The target is a histidine kinase from Bacillales, possibly a single domain of it.

Target sequence: MMTVKPILMGAENPEGLKLEDVLDQLCNEVAHKINKIINDPSPQAKLVVRNNQAIIEHLGAAAVLQKSSYVVLDAMKANEGPTGQPRIGNTNS

Starting nanobody, numbered sequentially along the chain: EVQLVESGGGLVQAGGSLRLSCVASGIDLEESLVAWYRQPPGNERDWVATIYRRTPTYADSVKGRFTVSRDNAKNTLYLQMNSLEPEDTATYYCWDIGNNIWGQGTLVTVSS

Backbone model:
């Protein structure tokens, strides 16, 4: 039986992909889709271009948030006491 | 206000090199997806290269000859063009894809 393996790097998948790298690749691939239709004057192509521009902006915003989260998680590891503290979103049991 | 300003264009002989600059204000290029496009005289705009963060991609026609890079301290994107061919003659633009901001362009002429 296949199980859904996590794509992203984390405690349960330390050899996974960094979210920043995935977002970067997705942005480049979406930009490539824009490049293929940039010169098509049809209203349909223009709408797809505008949607893909917005997708790139959202992916960029996600990347900024991931950087912010990583800084916080890094600080939590550096500030661990005798029992250790989990990453944000977890509690020390 | 977001602005992109290209510079560094000029006349160069075939086989030569040229470096273009795209200076940004109002945005952080490190966090933006900015592409280089070019428009040959009398033709449509063609994609040249894209960079997001540190991941560049290139059109097949320029791979191995052109290199995109960024100087975050100057908020400036560069296009290093080597082994230039007459077919590279065009007005070169940088484009902030997400914000839909184009620069004014800089003309590159490659003579045989």

All structures and effects on binding described here are computed, and none has been measured.

The first design makes Trp95→Gln in the nanobody's CDR3, and predicted affinity decreases sharply. In the starting nanobody, the tryptophan rests against the target's Ile34 and Ile38. Glutamine is smaller and polar, and the complex cannot be modelled reliably with it, which suggests that this sequence depends on the hydrophobic contact. The starting nanobody remains the template, the best design so far and the one against which new mutations are made and judged.

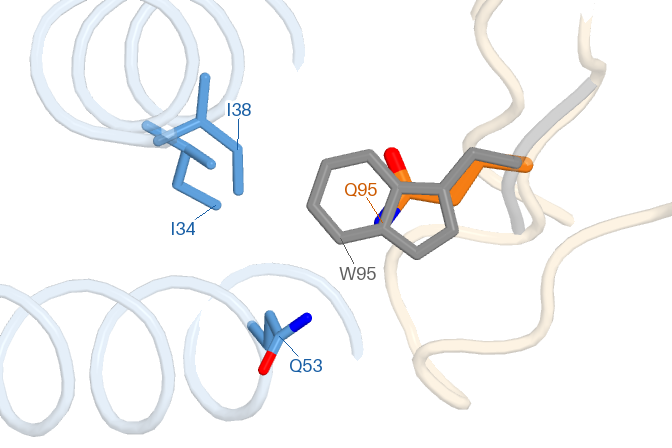
Trp95→Gln laid onto the starting pose near the target's Ile34, Ile38 and Gln53, with the old side chain gray, the new one orange and target residues blue. In every panel, a dashed line is a polar contact in that particular model; the text goes by what most predictions agree on, which may be fewer bonds.

Thr50→Pro and Tyr52→Phe, both in CDR2, leave predicted affinity about the same. Thr50 only grazes the target, and proline makes no lasting contact. Phe52 keeps the tyrosine's packing against the target's Asp24 and Cys27 and also reaches Gly60 and Ala63, while the binder's Arg54 gains a salt bridge to Asp24. The tyrosine hydroxyl appears dispensable in this combination, but neither mutation is carried forward.

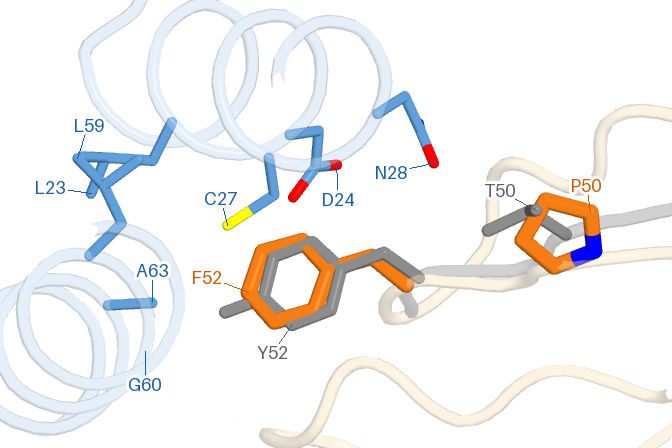
Thr50→Pro and Tyr52→Phe, with target residues including Asp24, Cys27, Gly60 and Ala63.

Tyr52→Arg on its own is expected to help. The long arginine side chain still lies against the target's Asp24 and Cys27, and its positive tip adds a salt bridge to Asp24. That charge pairing probably outweighs the loss of a contact between the binder's Leu33 and the target's Ala31. This design becomes the template.

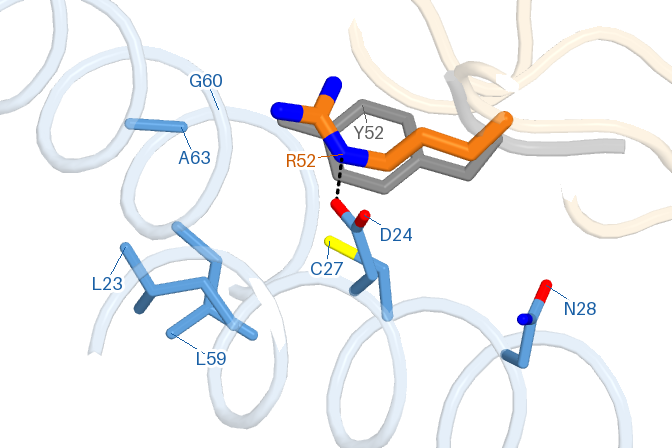
Tyr52→Arg, with the target's Asp24, Cys27 and surrounding residues.

With Ile97→Lys in CDR3, the nanobody is a much poorer predicted binder. Ile97 sits against the target's Ile56 and hydrogen bonds through its backbone to Gln53. No dependable pose emerges for the lysine variant. Trading a branched hydrophobic side chain for a flexible, charged one may leave the loop with too little grip in this sequence, and the template keeps isoleucine.

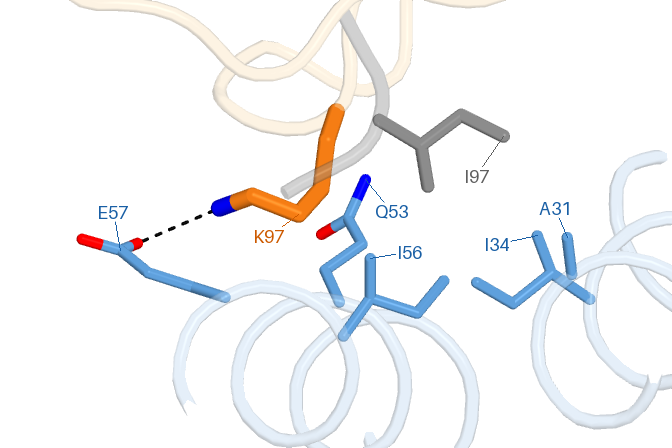
Ile97→Lys, with the target's Ala31, Ile34, Gln53, Ile56 and Glu57.

The next design pairs Ile97→Lys with Gly98→Phe, and predicted affinity increases. Gly98 only skims the target, whereas the phenyl ring covers Cys27, Ile56 and Gly60, a largely nonpolar helical surface where the target's glycine leaves room for a bulky group. Lys97 lies along the target's Ala31 and Ile56 and retains the backbone bond to Gln53.

Elsewhere, the binder's Asn100 gains a hydrogen bond to the target's Glu57, while its Leu33, Arg52 and Trp95 lose their packing on Ile56, Cys27 and Ile34, respectively. Because the lysine alone is so unfavorable, the recovery can be traced to Phe98, though whether lysine adds anything beside it is unknown. Both mutations enter the template.

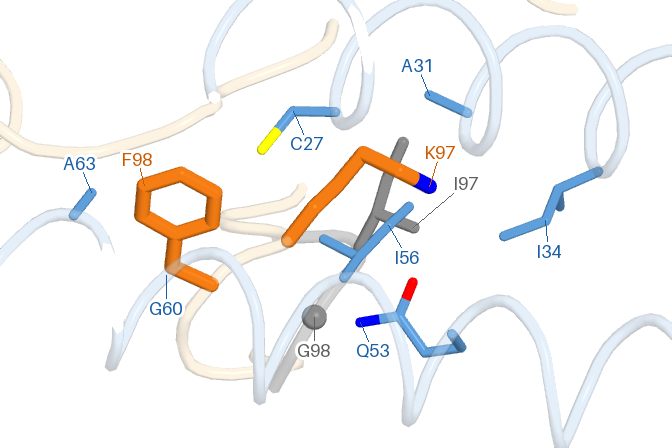
Ile97→Lys and Gly98→Phe, with target residues including Cys27, Ala31, Ile56 and Gly60.

Trp95→Thr together with Asn100→Lys, both in CDR3, is expected to hurt badly. In the template, Trp95 now leans on the target's Gln53, and Asn100 touches Gln53 and hydrogen bonds to Glu57. The short threonine has no steady partner, and Lys100 only brushes Glu57 despite their opposite charges. The binder's Lys97 also comes away from the target's Ala31. Either mutation could be responsible, and neither is kept.

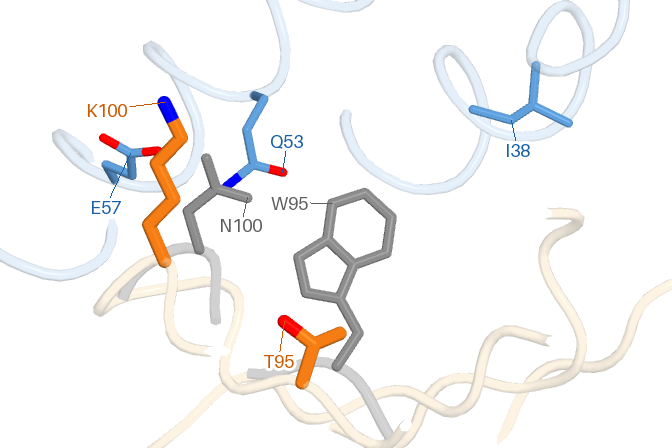
Trp95→Thr and Asn100→Lys, with the target's Ile38, Gln53 and Glu57.

Lys97→Asn is expected to reduce affinity greatly, and the template is unchanged. The lysine's hydrocarbon stem spans the target's Ala31 and Ile56, while the asparagine variant yields no trustworthy pose. Asparagine is short and has its polar group close to the backbone, so it probably cannot cover this nonpolar patch.

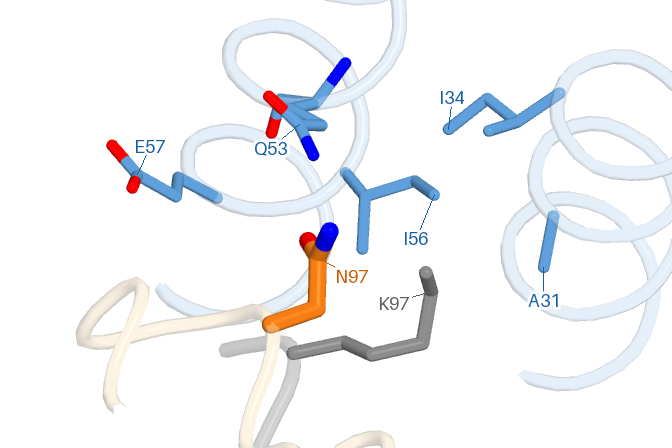
Lys97→Asn, with the target's Ala31, Ile56 and nearby residues.

Combining Arg53→Lys in CDR2 with Phe98→Met gives a far poorer predicted binder. In the template, the binder's Arg53 forms a salt bridge with the target's Asp24, and Phe98 covers Cys27, Ile56 and Gly60. The mutations preserve positive charge and hydrophobicity, yet the variant's placement on the target is uncertain. The shape of the guanidinium group, the flat ring or both may matter, and both stay in the template.

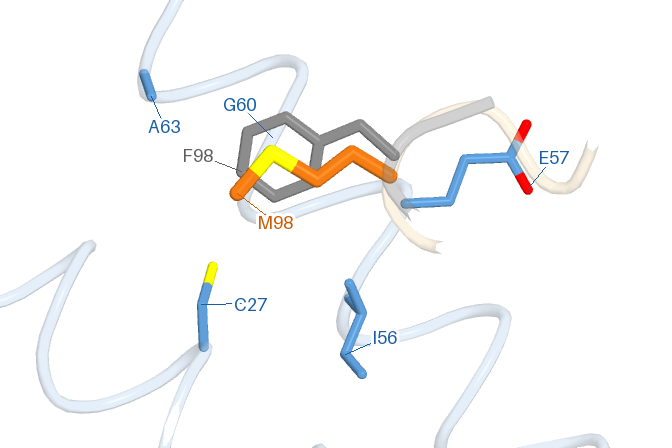
Phe98→Met, with the target's Cys27, Ile56, Glu57, Gly60 and Ala63.

Predicted affinity decreases steeply with Glu31→Gly in CDR1. The binder's glutamate lies against the target's Lys67 and forms a salt bridge with it. Glycine holds no contact there, and the nanobody shifts on the target. The charge pair seems to help fix the binder's orientation, although glycine may also loosen the loop. Glu31 is retained.

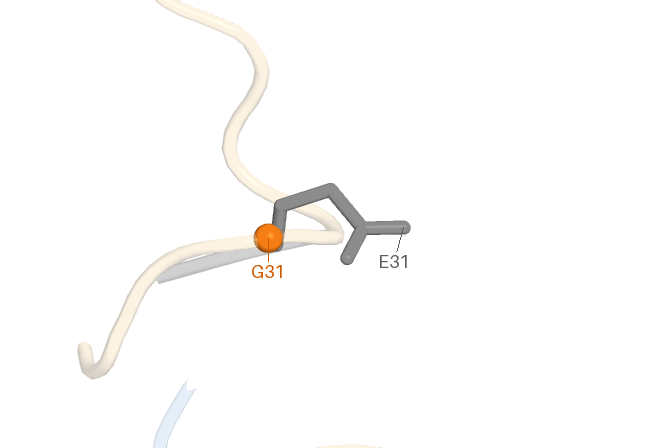
Glu31→Gly, with the earlier binder laid onto the variant's pose and no target residue close enough to be drawn.

Trp95→Gln and Asn99→Lys, made together in CDR3, are expected to enhance affinity. Where the tryptophan simply rests on the target's Gln53, glutamine forms a hydrogen bond with it. Position 99 has no lasting target contact as either asparagine or lysine, and the binder's Arg45 loses its backbone bond to the target's Asn39.

The contrast with the first design may reflect context, since Trp95 no longer packs on the target's isoleucines and Phe98 now supplies a hydrophobic anchor. An indirect contribution from Lys99 cannot be excluded, however. This design becomes the template.

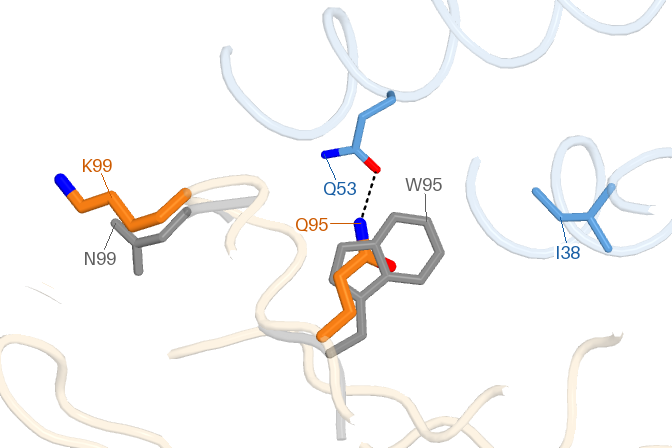
Trp95→Gln and Asn99→Lys, with the target's Ile38 and Gln53.

The CDR1 mutation Leu33→Val is expected to hurt severely. Leu33 reaches the target's Cys27, which the binder's Phe98 also touches, and with valine the model settles on no reliable pose. Valine is also hydrophobic but is shorter and branches next to the backbone, so it may fall short of the cysteine or alter the loop. The template keeps leucine.

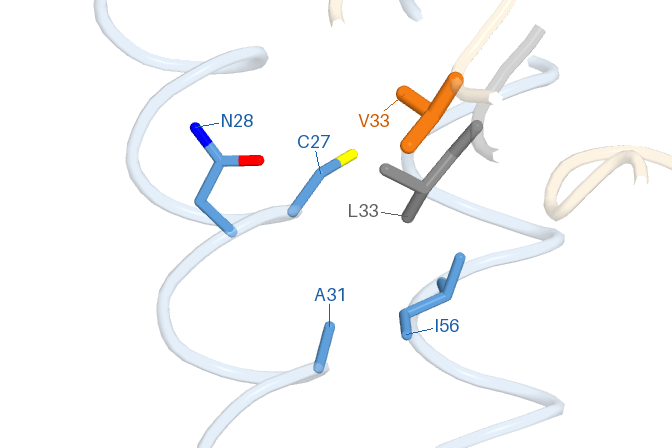
Leu33→Val, with the target's Cys27, Asn28, Ala31 and Ile56.

A design carrying Glu31→Gly and Phe98→Val is a much poorer predicted binder and is set aside. It gives up the salt bridge to the target's Lys67 and the ring that covers Cys27, Ile56 and Gly60, and no clear binding arrangement is found. Glu31→Gly alone is already very damaging in the previous template, so this result says little about valine itself.

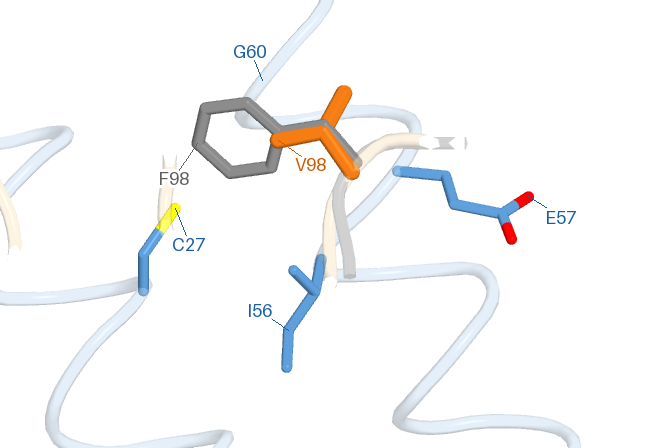
Phe98→Val, with the target's Cys27, Ile56, Glu57 and Gly60.

When Phe98→Gly is combined with Asn100→Asp, predicted affinity decreases by a wide margin. Glycine makes only glancing contact with the target, and the neighboring Lys97 loses its hold on the target's Ile56 and Gln53. Asp100 hydrogen bonds to Gln53 but no longer to Glu57, whose negative charge it now shares.

The binder's Glu31, Leu33 and Glu44 pick up contacts with the target's Val64, Ala31 and Asn39, respectively, evidently without making up the difference. The result fits the idea that Lys97 needs Phe98 beside it, though the aspartate may share the blame. The template stands.

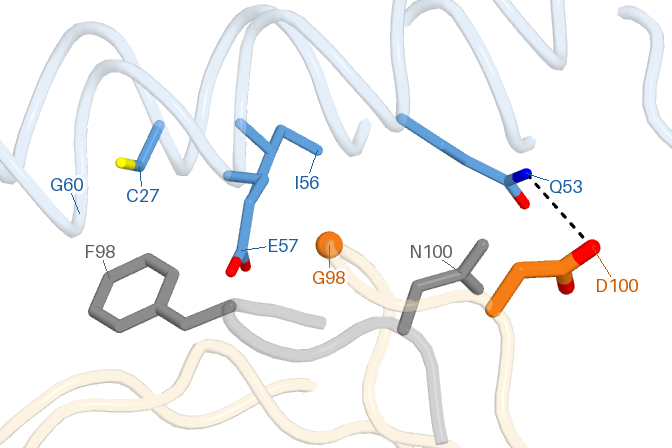
Phe98→Gly and Asn100→Asp, with the target's Cys27, Gln53, Ile56, Glu57 and Gly60.

Phe98→Asp alone is expected to reduce affinity drastically. It puts a small, charged group in place of the ring that lies on the target's Cys27, Ile56 and Gly60, and the resulting pose is too uncertain to interpret. A carboxylate would be costly to bury on that nonpolar surface and could be repelled by the target's nearby Glu57. Phe98 stays.

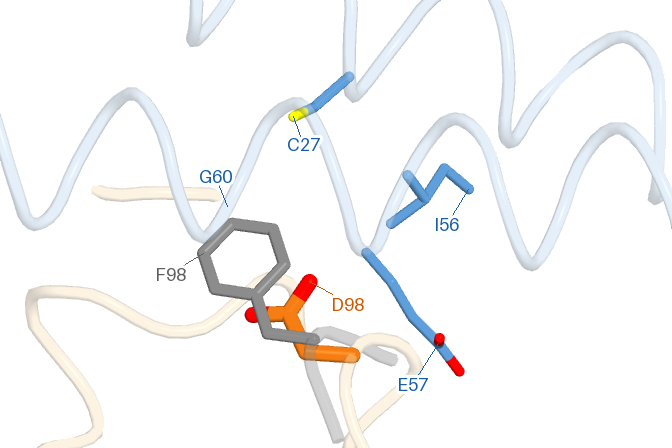
Phe98→Asp, with the target's Cys27, Ile56, Glu57 and Gly60.

Arg52→Tyr with Lys97→Tyr makes a poorer predicted binder. Tyr52 replaces the salt bridge to the target's Asp24 with a hydrogen bond and also touches Cys27 and Asn28. Tyr97 preserves the lysine's contacts with the target's Ala31, Ile56 and Gln53 and adds a hydrogen bond to Asn35, while the binder's Leu33 regains the target's Ala31. The lost charge pair may contribute, but these otherwise favorable contacts do not explain the decline. Neither mutation is adopted.

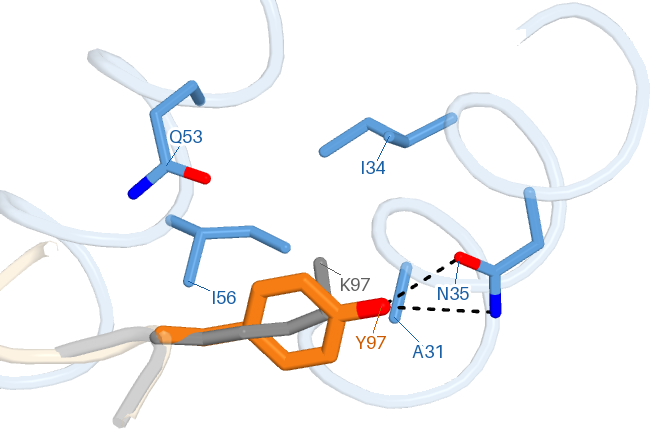
Lys97→Tyr, with the target's Ala31, Ile34, Asn35, Gln53 and Ile56.

Thr57→His in CDR2, along with Gln95→Tyr, is expected to hurt considerably, so the template is unchanged. The binder's Thr57 rests on the target's His32, whereas the larger histidine meets Asn28 instead. Tyr95 still hydrogen bonds to the target's Gln53, but the binder's Asn100 no longer packs against that residue. These modest rearrangements do not clearly account for so large a loss.

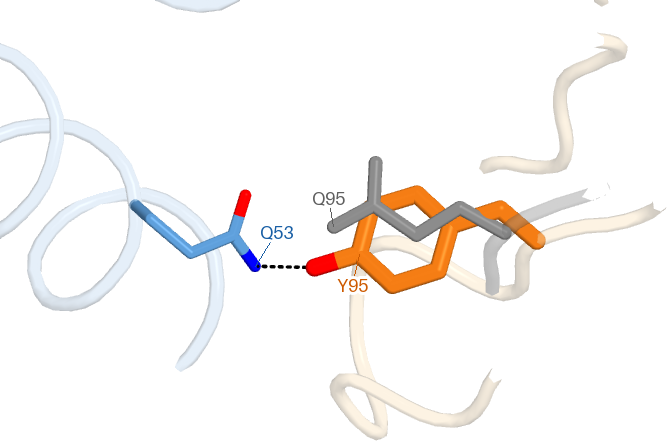
Gln95→Tyr, with the target's Gln53.

For Phe98→Arg plus Asn100→Asp, predicted affinity decreases sharply. The template's ring packing on the target's Cys27, Ile56 and Gly60 and its hydrogen bond to Glu57 give way to a complex that cannot be placed with confidence. Arginine probably suits the nonpolar patch poorly, and aspartate could repel Glu57, but the effects cannot be separated. Both mutations are dropped.

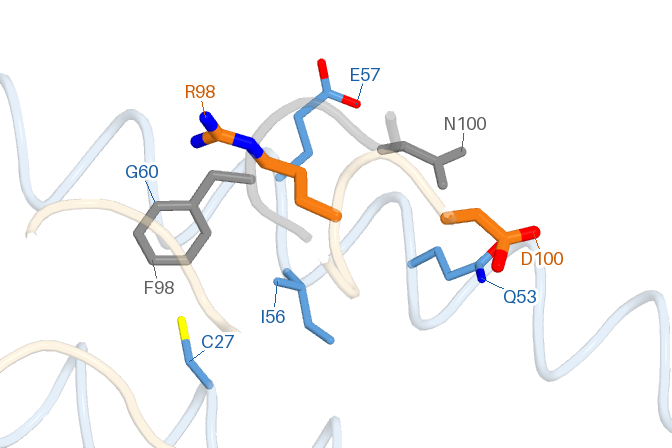
Phe98→Arg and Asn100→Asp, with the target's Cys27, Gln53, Ile56, Glu57 and Gly60.

Glu31→Asp and Arg52→Tyr together are expected to make little difference. The shorter aspartate still forms a salt bridge with the target's Lys67, suggesting that charge matters more than length here. Tyr52 hydrogen bonds to the target's Asp24 and lies against Cys27, and the binder's Glu44 gains contact with the target's Pro41 and a salt bridge to Lys46. Arginine at position 52 is thus replaceable in this combination, but with no gain the template stays as it is.

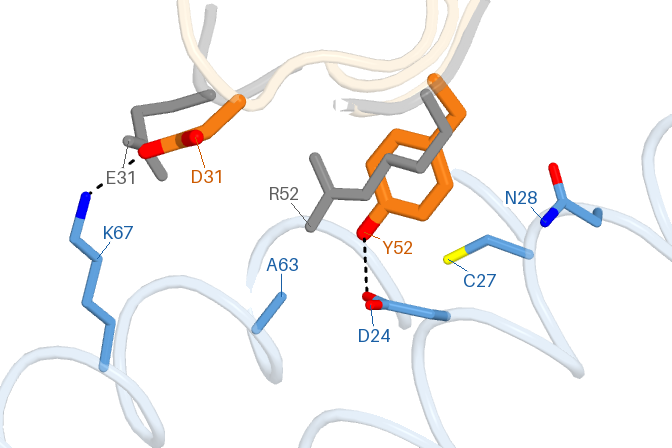
Glu31→Asp and Arg52→Tyr, with the target's Asp24, Cys27, Asn28, Ala63 and Lys67.

Thr50→Ser paired with Gln95→Tyr is expected to reduce affinity substantially and is not kept. Thr50 only brushes the target's Asn35, and serine has no steady contact. Tyr95 again hydrogen bonds to the target's Gln53, while the binder's Lys97 loses its packing on Ile56. Both designs containing Tyr95 fare badly and lose a neighboring CDR3 contact, which hints that tyrosine disturbs the loop, though it is never tested alone.

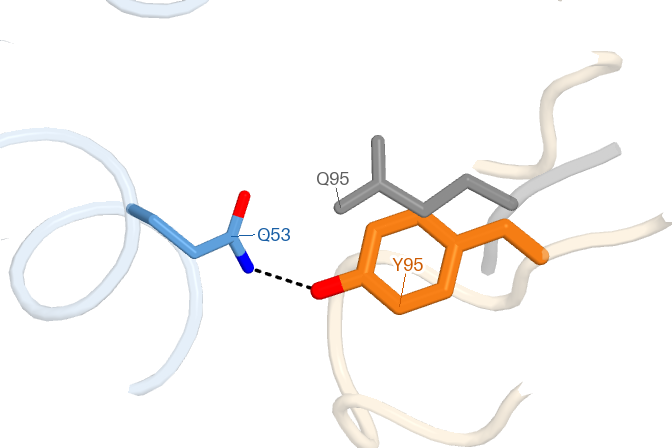
Gln95→Tyr, with the target's Gln53.

The best design overall is the template established by Trp95→Gln and Asn99→Lys, which also carries Tyr52→Arg, Ile97→Lys and Gly98→Phe. It is a far better predicted binder than the starting nanobody, and its interface is modelled with confidence.

Final sequence: EVQLVESGGGLVQAGGSLRLSCVASGIDLEESLVAWYRQPPGNERDWVATIRRRTPTYADSVKGRFTVSRDNAKNTLYLQMNSLEPEDTATYYCQDKFKNIWGQGTLVTVSS

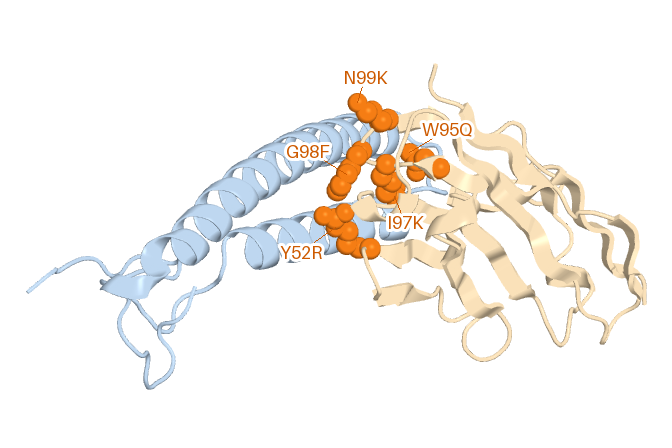
The final complex, with the target pale blue, the binder pale orange and the side chains that differ from the start as orange spheres.

Against this target, the predictions favor a hydrophobic center surrounded by matched charges and hydrogen bonds. At the center, the binder's Phe98 covers the target's Cys27, Ile56 and Gly60, and Leu33 also reaches Cys27. Position 97 appears to need enough nonpolar surface to meet the target's Ile56, which lysine provides when Phe98 is beside it.

Around this center, the predictions favor an acidic residue at binder position 31 facing the target's Lys67, and arginines at 52 and 53 facing Asp24, although tyrosine can serve at 52 in some combinations. With Phe98 in place, the neutral amides Gln95 and Asn100 suit the target's Gln53 and Glu57. The framework residues Tyr37, Glu44, Asp46 and Trp47 meet the target around Asn35, Ile38 and Asn39, but their preferences are untested.

The predictions argue against glycine at binder position 31, valine at 33, asparagine at 97 and giving up the ring at 98, most clearly for aspartate. Tyrosine or threonine at 95 and a charge at 100 are also suspect, though they appear only in paired mutations. CDR3 positions are best judged together, because a mutation expected to hurt in one sequence can belong to a better predicted binder once its neighbors change.